# A minibinder for a Cereibacter Hint domain protein

Our target is the Hedgehog/Intein (Hint) domain-containing protein from Cereibacter.

Target sequence: MSEISPTGLGLRHSLSLTAGTPVLTLAGIRPAEGIRPGDRLVARSGAVAVLAAEMTTLPQTEMVAIGASTLAHGQPDETLLVPADQPLLLRGARAELLYGQSPVVLPARRLVDGQLTRLLPMEDVDLVTLTFAAPAAIYASELHPVTRPEPLALAV

Starting minibinder: RFRLLGEIGEDLLDAYKQEGVPVEDLAETIADLNSQEFDSEEEARAAMRKAAAKLDPEERKGLESLEEFLFQ

Here is the predicted structure of the unmutated complex.
């Protein structure tokens, strides 16, 4: 592994979450901004190690707001905010009904329905970007964010 | 009525196995919980806590983390 990856062009895999998003790790639940390099996360392929965790503040970005509540007992202010271009894995009856298959990976903006899931322009959003050595789908809140590939910039 | 764990339980077990954590009792517990259907959050959480009490501390923390994650 190391003899090939560090000396040539390779891929890193990353995903972005808003600060405060709870993430399932092997040490329990941690907010996205509390994740550090070396932490092990529960993923759909077993455990994955975080290679890097960086927080940035975007002055303006589009977010998808996903309501966590129902009319019976929930409240809208528990809304989950996800970057609109963040890929998410959908599965189960919802994926079958909407896309005729399960699982599917779609950017969060594709889930917008104008009711509980809305596209919102927002300012000063704190995002945590997690980087992994391989593709991963993790557990964050009620979502399954999926990494996207990013080429390594190597000073060979 | 609903089933509690779906695939998250298997993913946790796989992650623990990769880290060398013994999971025999936790795997049995997750399988048993996955075989049940629940009428309410309260009933499901009670079942998870009853099951967790039978596990050693490391496996128990795993199941407690799942409960907290599922029901926040």
């Amino acid at each position: 592994m190391s003899e090939i990856s560090p000396t040539g062009l390779g891929l890193r895999h990353s995903l972005s979450l808003t600060a405060g998003t709870p993430v399932l790790t092997l040490a329990g639940i941690r907010p996205a901004e509390g994740i550090r390099p070396g932490d092990r996360l529960v993923a759909r392929s077993g455990a994955v190690a975080v290679l890097a965790a960086e927080m940035t503040t975007l002055p303006q970005t589009e977010m998808v707001a996903i309501g966590a509540s129902t009319l019976a007992h929930g409240q809208p202010d528990e809304t989950l905010l996800v970057p609109a271009d963040q890929p998410l894995l959908l599965r189960g009856a919802r994926a079958e009904l909407l896309y005729g298959q399960s699982p599917v990976v779609l950017p969060a903006r594709r889930l917008v329905d104008g009711q509980l899931t809305r596209l919102l322009p927002m300012e000063d959003v704190d995002l945590v970007t997690l980087t992994f050595a391989a593709p991963a789908a993790i557990y964050a809140s009620e979502l399954h964010p999926v990494t996207r590939p990013e080429p390594l910039a190597l000073a060979v | 009525r609903f089933r509690l764990l779906g695939e998250i339980g298997e993913d946790l077990l796989d992650a623990y196995k990769q880290e060398g954590v013994p999971v025999e009792d936790l795997a049995e517990t997750i399988a048993d919980l996955n075989s049940q259907e629940f009428d309410s959050e309260e009933e499901a959480r009670a079942a998870m806590r009853k099951a967790a009490a039978k596990l050693d501390p490391e496996e128990r923390k795993g199941l407690e983390s799942l409960e907290e994650f599922l029901f926040q």

Nothing here has been tested at the bench: every structure and every change in binding is a model's prediction.

## Around binder position 69

We begin with four mutations together, Y16M, Q18P, E19Q and F69N, and the variant ranks far worse than the start. The model cannot place it with confidence, so we can only look at what was there before. On the binder's helix 1, Tyr16 rests against the target's Leu26, Gln18 hydrogen-bonds to the backbone of target Ala47, and Glu19 forms a salt bridge with target Arg40. On helix 4, Phe69 covers a largely hydrophobic target patch made of Val23, Leu24, Ile29, Tyr139, Ala140 and Ser141. Proline disrupts helices, glutamine has no charge, and asparagine is small and polar, so there are several suspects.

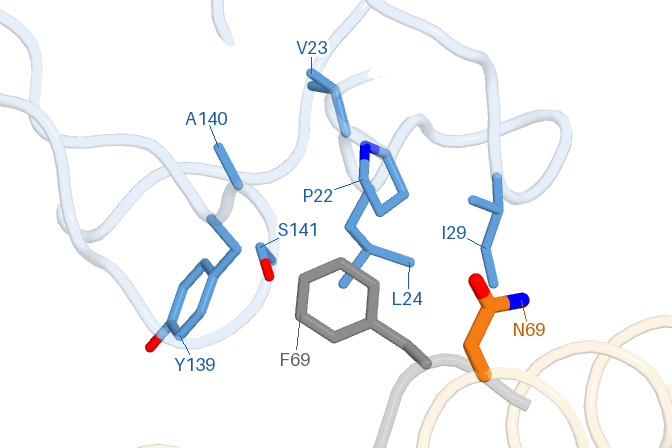
F69N, with the variant laid onto the earlier pose near target Val23, Leu24, Ile29 and Tyr139; in the close-ups, old side chains are gray, new ones orange and target residues blue. Dashes in these pictures mark polar contacts in a single prediction; a bond that most other predictions lack is treated as absent in the text.

Now take F69Q alone. Computed binding goes down. The glutamine still reaches the target's Leu24 and Ile29 and adds a hydrogen bond to the backbone of Ser141, but it no longer packs against Val23, Tyr139 or Ala140. The binder's Gln72 also lets go of target Pro22. Apparently the new hydrogen bond cannot pay for the surface the ring covered.

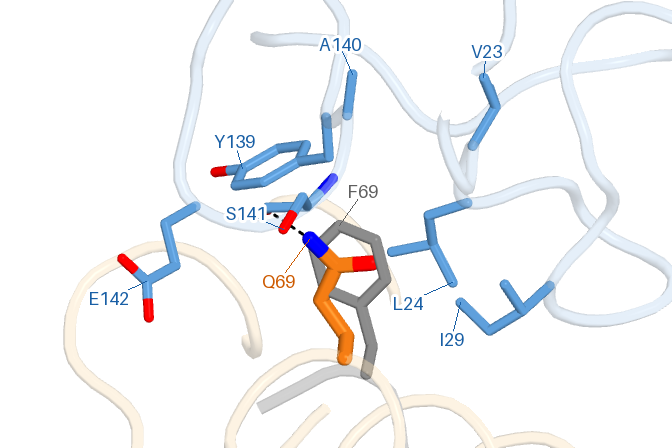
F69Q beside target Leu24, Ile29, Tyr139 and Ser141.

The next step combines E7D, S65A and F69W, and it ranks worse than the start. Tryptophan keeps all of phenylalanine's partners and extends to the target's Pro22. On helix 1, Asp7 preserves the salt bridges that Glu7 made with target Arg44 and Arg91. Binder position 65, on helix 4, only grazes target Leu24, Gly28 and Ile29, whether it is serine or alanine. These contacts do not explain the drop.

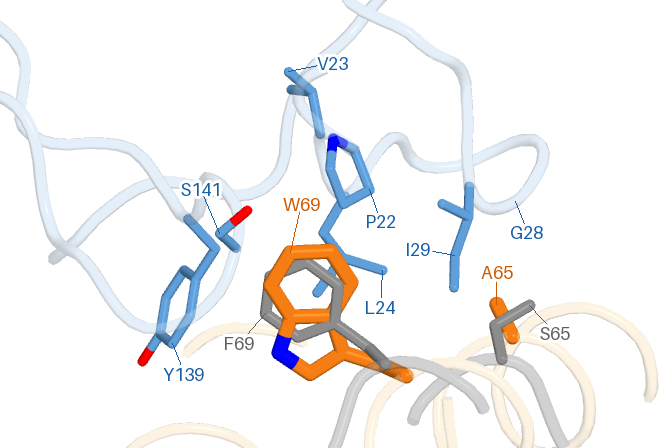
F69W and S65A, with target Pro22, Leu24, Gly28, Ile29 and Tyr139.

With E7D, D56S and F69W, the ranking is about level with the start. Asp7 again holds both target arginines, and binder position 56 sits in a loop with no lasting target contact. Trp69 reaches target Pro22 while the binder's Gln72 loses it. Compared with the previous step, this hints that alanine at 65 was a cost, although position 56 differs too. The start remains the running best.

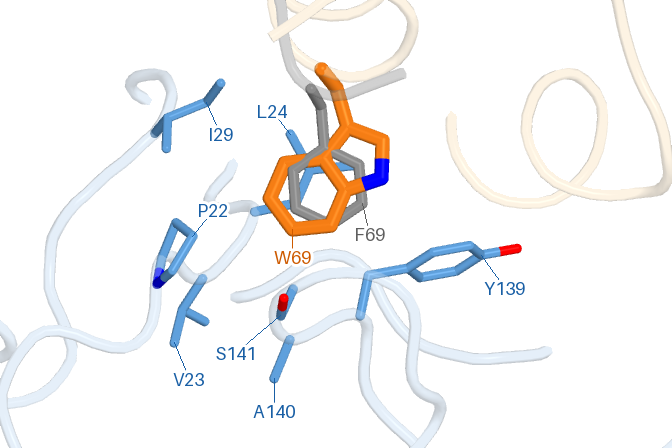
F69W against target Pro22, Val23, Leu24, Ile29 and Tyr139.

A single mutation on helix 4, L66A, sends computed binding sharply down. The binder's Leu66 only brushes target Leu24. Alanine loses that touch, and a new contact appears between binder Lys61 and target Ala27. So little direct contact can hardly explain so large a fall. One reasonable inference is that the leucine supports the binder's own core and holds helix 4 in position.

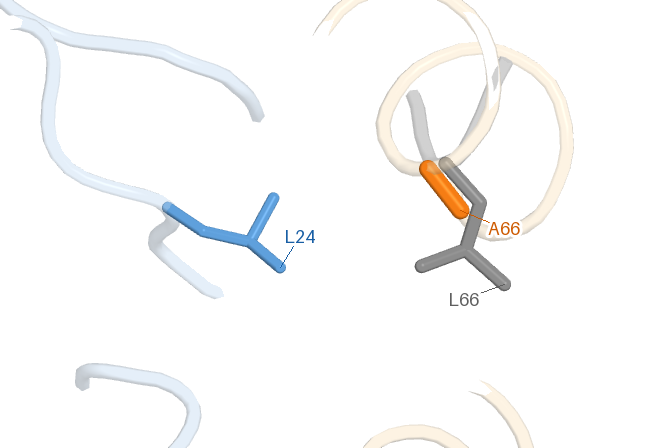
L66A next to target Leu24.

Next come D11E, S40D and F69R, which together rank far worse. No reliable binding arrangement emerges. In the running best, Asp11 on helix 1 lies against the target's Ala43, Arg44 and Tyr139 and hydrogen-bonds to that tyrosine, while binder Ser40 is in a loop off the interface. Glutamate might upset the fit at 11, and arginine brings a charge to the greasy patch under 69. We cannot separate those effects.

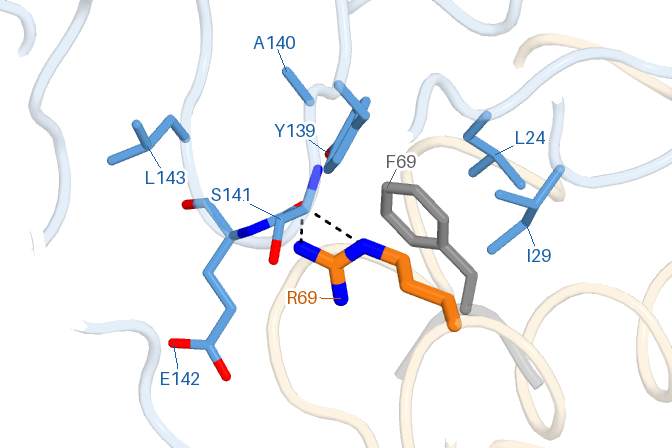
F69R with target Leu24, Ile29, Tyr139 and Glu142.

## Helices 1 and 4 at target Tyr139

Consider E7D, I8V and F69W. This variant ranks better than the start. Asp7 keeps its salt bridges to target Arg44 and Arg91, and Trp69 spans the patch out to Pro22, as we have seen before. The new ingredient is on helix 1, where Ile8 packed against target Leu24 and Tyr139. The smaller valine gives up Leu24, stays on Tyr139, and makes a backbone hydrogen bond to it.

Perhaps trimming this side chain lets the two helices settle around the tyrosine when tryptophan is present. Valine is never tried alone, though, so the credit belongs to the combination. All three mutations go into the new running best.

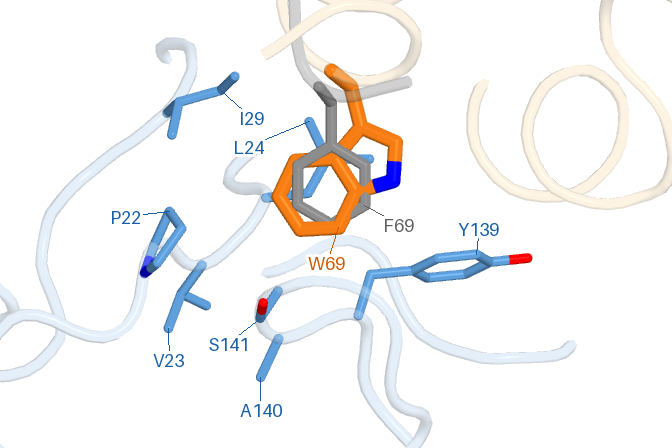
F69W over target Pro22, Val23, Leu24, Ile29, Tyr139 and Ser141.

## The rim and the positions beyond it

On that background we have S65A by itself, and computed binding falls. The binder's serine lightly touches target Gly28 and Ile29, and the alanine just as lightly touches Leu24 and Gly28. Alanine usually suits a helix, but the small polar hydroxyl may be more at home on this rim. The contacts offer no firm reason. The result does support our earlier suspicion, and Ser65 stays.

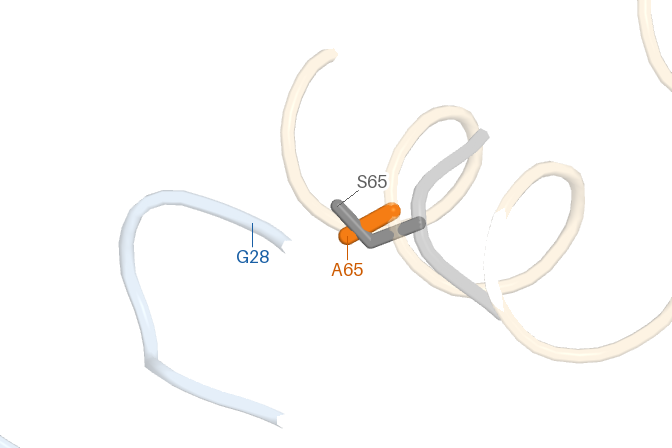
S65A near target Gly28.

L5F, V21K, D56S and L70I arrive as a group, and computed binding goes up. Binder positions 5, 21 and 56 are in loops, position 70 is on helix 4, and none makes a steady contact with the target before or after. The gain might come through the binder's own packing or surface, but we cannot assign it to any one mutation. All four are carried forward.

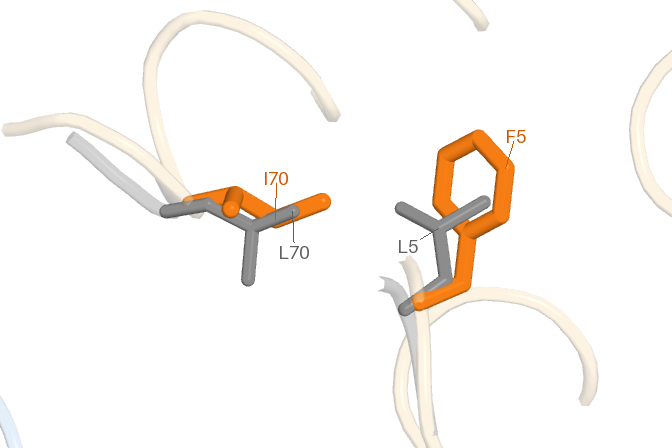
L70I and L5F, with no target residue close enough to draw.

The trio A46E, G62A and S65A ranks worse than this new running best. Binder positions 46, on helix 3, and 62, on helix 4, stay clear of the target, and position 65 remains a glancing contact. Elsewhere, binder Leu12 picks up target Val42 while binder Lys61 leaves target Ala27. S65A has already been unfavorable alone and could account for the decline, which leaves the other two mutations unjudged.

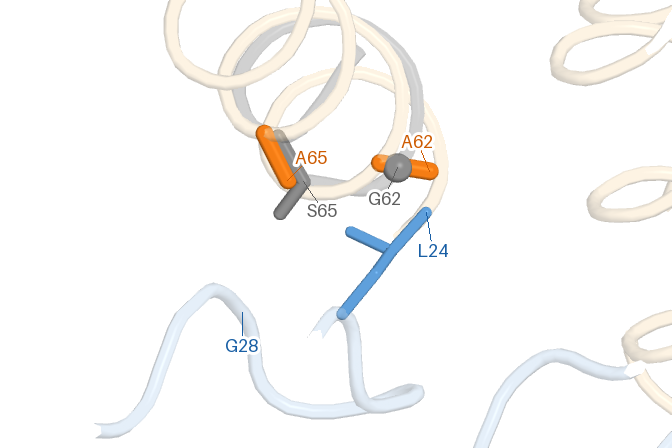
S65A and G62A, with target Leu24 and Gly28.

For F2S, D11E, Y16F and E41Y, computed binding is again lower. In the running best, Asp11 has a salt bridge to target Arg44 as well as its hydrogen bond to Tyr139. The longer glutamate keeps both and adds a salt bridge to Arg91, but leaves Ala43. Phe16 rests on target Leu26 as the tyrosine did, and binder positions 2 and 41 remain off the interface. The binder's Asp7 and Leu12 even gain packing, against target Arg91 and Val42 respectively. The cause of the loss is unclear, but notice that extra contacts need not mean a better design.

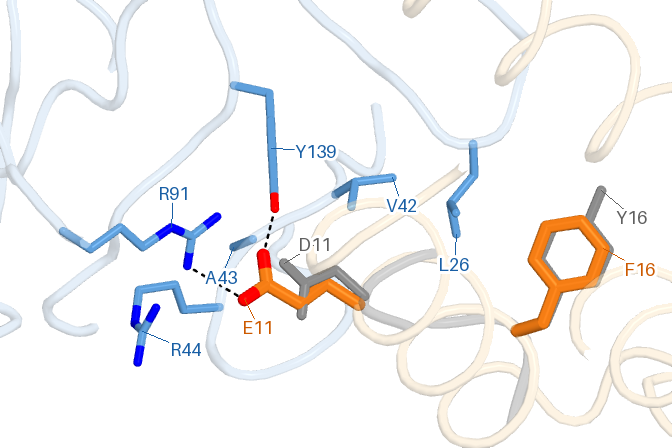
D11E and Y16F, with target Leu26, Ala43, Arg44, Arg91 and Tyr139.

F2E, on its own, ranks better. This loop position near the binder's N-terminus has no steady target contact with either side chain, and the only interface change is that binder Lys61 comes off target Ala27. A negative charge could complement the target's arginines from a distance, or replacing a hydrophobic ring could suit the binder's surface. Both ideas are inferences. Glu2 joins the running best.

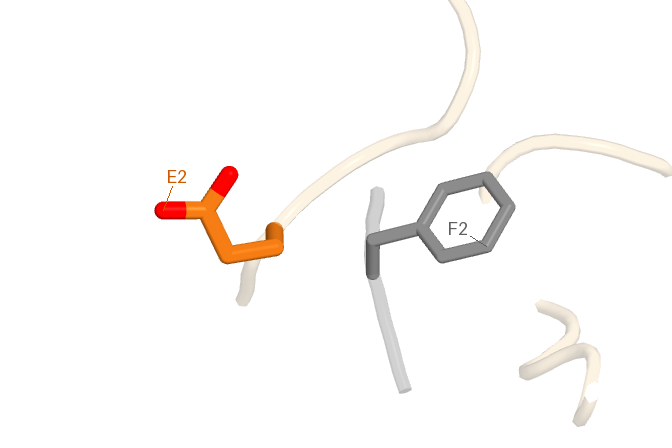
F2E, with the old binder laid onto the new pose and no target residue near enough to show.

## Helix 1 and the target's arginines

V8P, L12F, D14G and E19F all fall on helix 1, and the variant ranks far worse. Its placement on the target is uncertain. Beforehand, Val8 sits on target Tyr139, Leu12 and Asp14 skim target Val42 and Gly46 respectively, and Glu19 lies against target Leu26 and Ala47 while pairing with Arg40. Proline and glycine both tend to destabilize a helix, and phenylalanine cannot form that salt bridge. Damage to the helix and to its contacts may well add up.

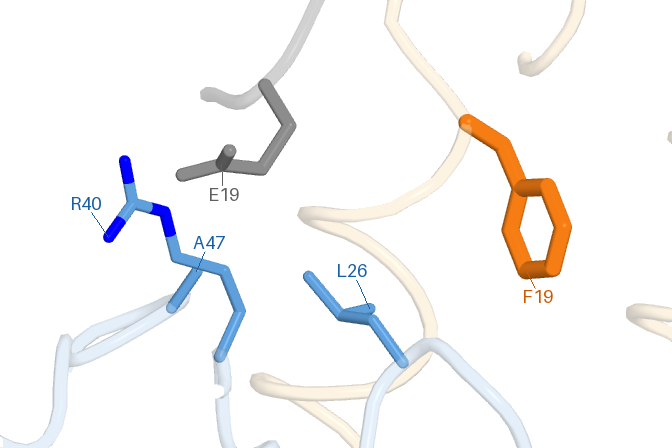
E19F, with the variant laid onto the earlier pose beside target Leu26, Arg40 and Ala47.

Computed binding also drops with D7E, D11A and W69Y. Glu7 keeps both salt bridges and gains a hydrogen bond to target Tyr139. Ala11 still touches that tyrosine but loses its own hydrogen bond, its salt bridge to target Arg44 and its contact with Ala43. Tyr69 packs only against target Tyr139 and Ser141, giving up Pro22, Val23, Leu24, Ile29 and Ala140. Either loss could matter, and an aromatic ring evidently does not guarantee coverage of this patch.

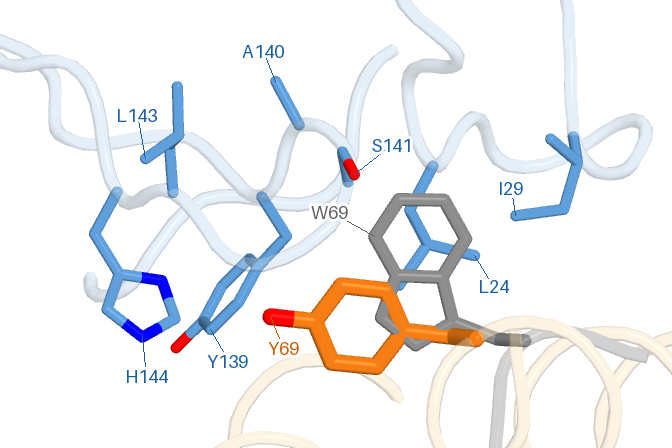
W69Y with target Leu24, Ile29, Tyr139 and Ser141.

D11Y, Y16M and E68F together rank far below the running best. Tyr11 touches target Arg44 and Tyr139 and hydrogen-bonds to the arginine, but the salt bridge and the hydrogen bond to Tyr139 are gone. Met16 hardly reaches target Leu26, and the binder's Ala15 shifts from Leu26 to Val42. On helix 4, Phe68 keeps the contact Glu68 had with target Ile29 and adds Pro22, while Trp69 loses Pro22 and Val23. The new rings may be nudging both helices out of their seats.

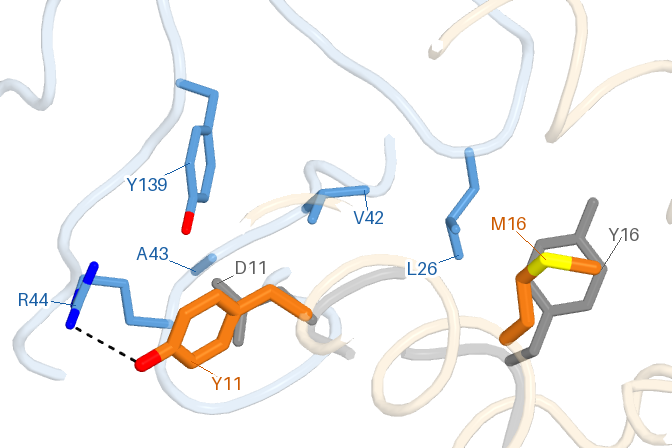
D11Y and Y16M, with target Leu26, Val42, Arg44 and Tyr139.

With D11A, E19M and E68M, we see a large fall in computed binding. The model finds no arrangement it can trust. Three acidic binder residues have become nonpolar: Asp11, which paired with target Arg44; Glu19, which paired with target Arg40; and Glu68, which leaned on target Ile29. Lost charge complementarity is a plausible explanation, though the share of each mutation is unknown.

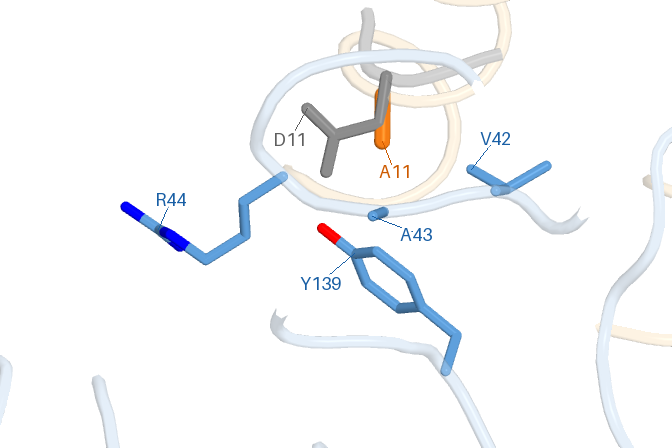
D11A with target Val42, Ala43, Arg44 and Tyr139.

## What this target wants

The best design overall is the one reached with F2E, and it carries F2E, L5F, E7D, I8V, V21K, D56S, F69W and L70I. It ranks far better than the start, and its predicted interface is confident.

Final sequence: RERLFGDVGEDLLDAYKQEGKPVEDLAETIADLNSQEFDSEEEARAAMRKAAAKLSPEERKGLESLEEWIFQ

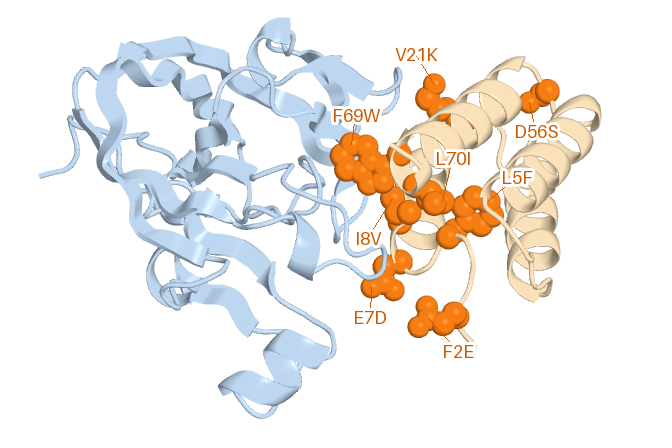
The final complex, with the target pale blue, the binder pale orange and side chains that differ from the start as orange spheres.

On helix 1, the predictions favor acidic side chains facing the target's arginines: Asp7 toward Arg44 and Arg91, Asp11 toward Arg44 and Tyr139, and Glu19 toward Arg40. Among them, the best design has a compact Val8 on target Tyr139, Ala15 and an aromatic Tyr16 on target Leu26, and Gln18 bonding to the backbone of target Ala47. These positions, where tested, changed only in groups, so the pattern is better supported than any individual choice.

On helix 4, the predictions favor a large hydrophobic ring at 69, covering the target's Leu24, Ile29 and Tyr139. Phenylalanine does this, and so does tryptophan, which comes out ahead in the company of Asp7 and Val8. Nearby, Ser65 and Leu66 are each preferred to alanine despite their faint contacts. Away from the interface, glutamate is favored over phenylalanine at binder position 2.

The predictions argue against polar or charged replacements at 69, against stripping the acids from helix 1, and against combinations that put proline or glycine in that helix. They also caution us against trimming a residue just because it scarcely touches the target.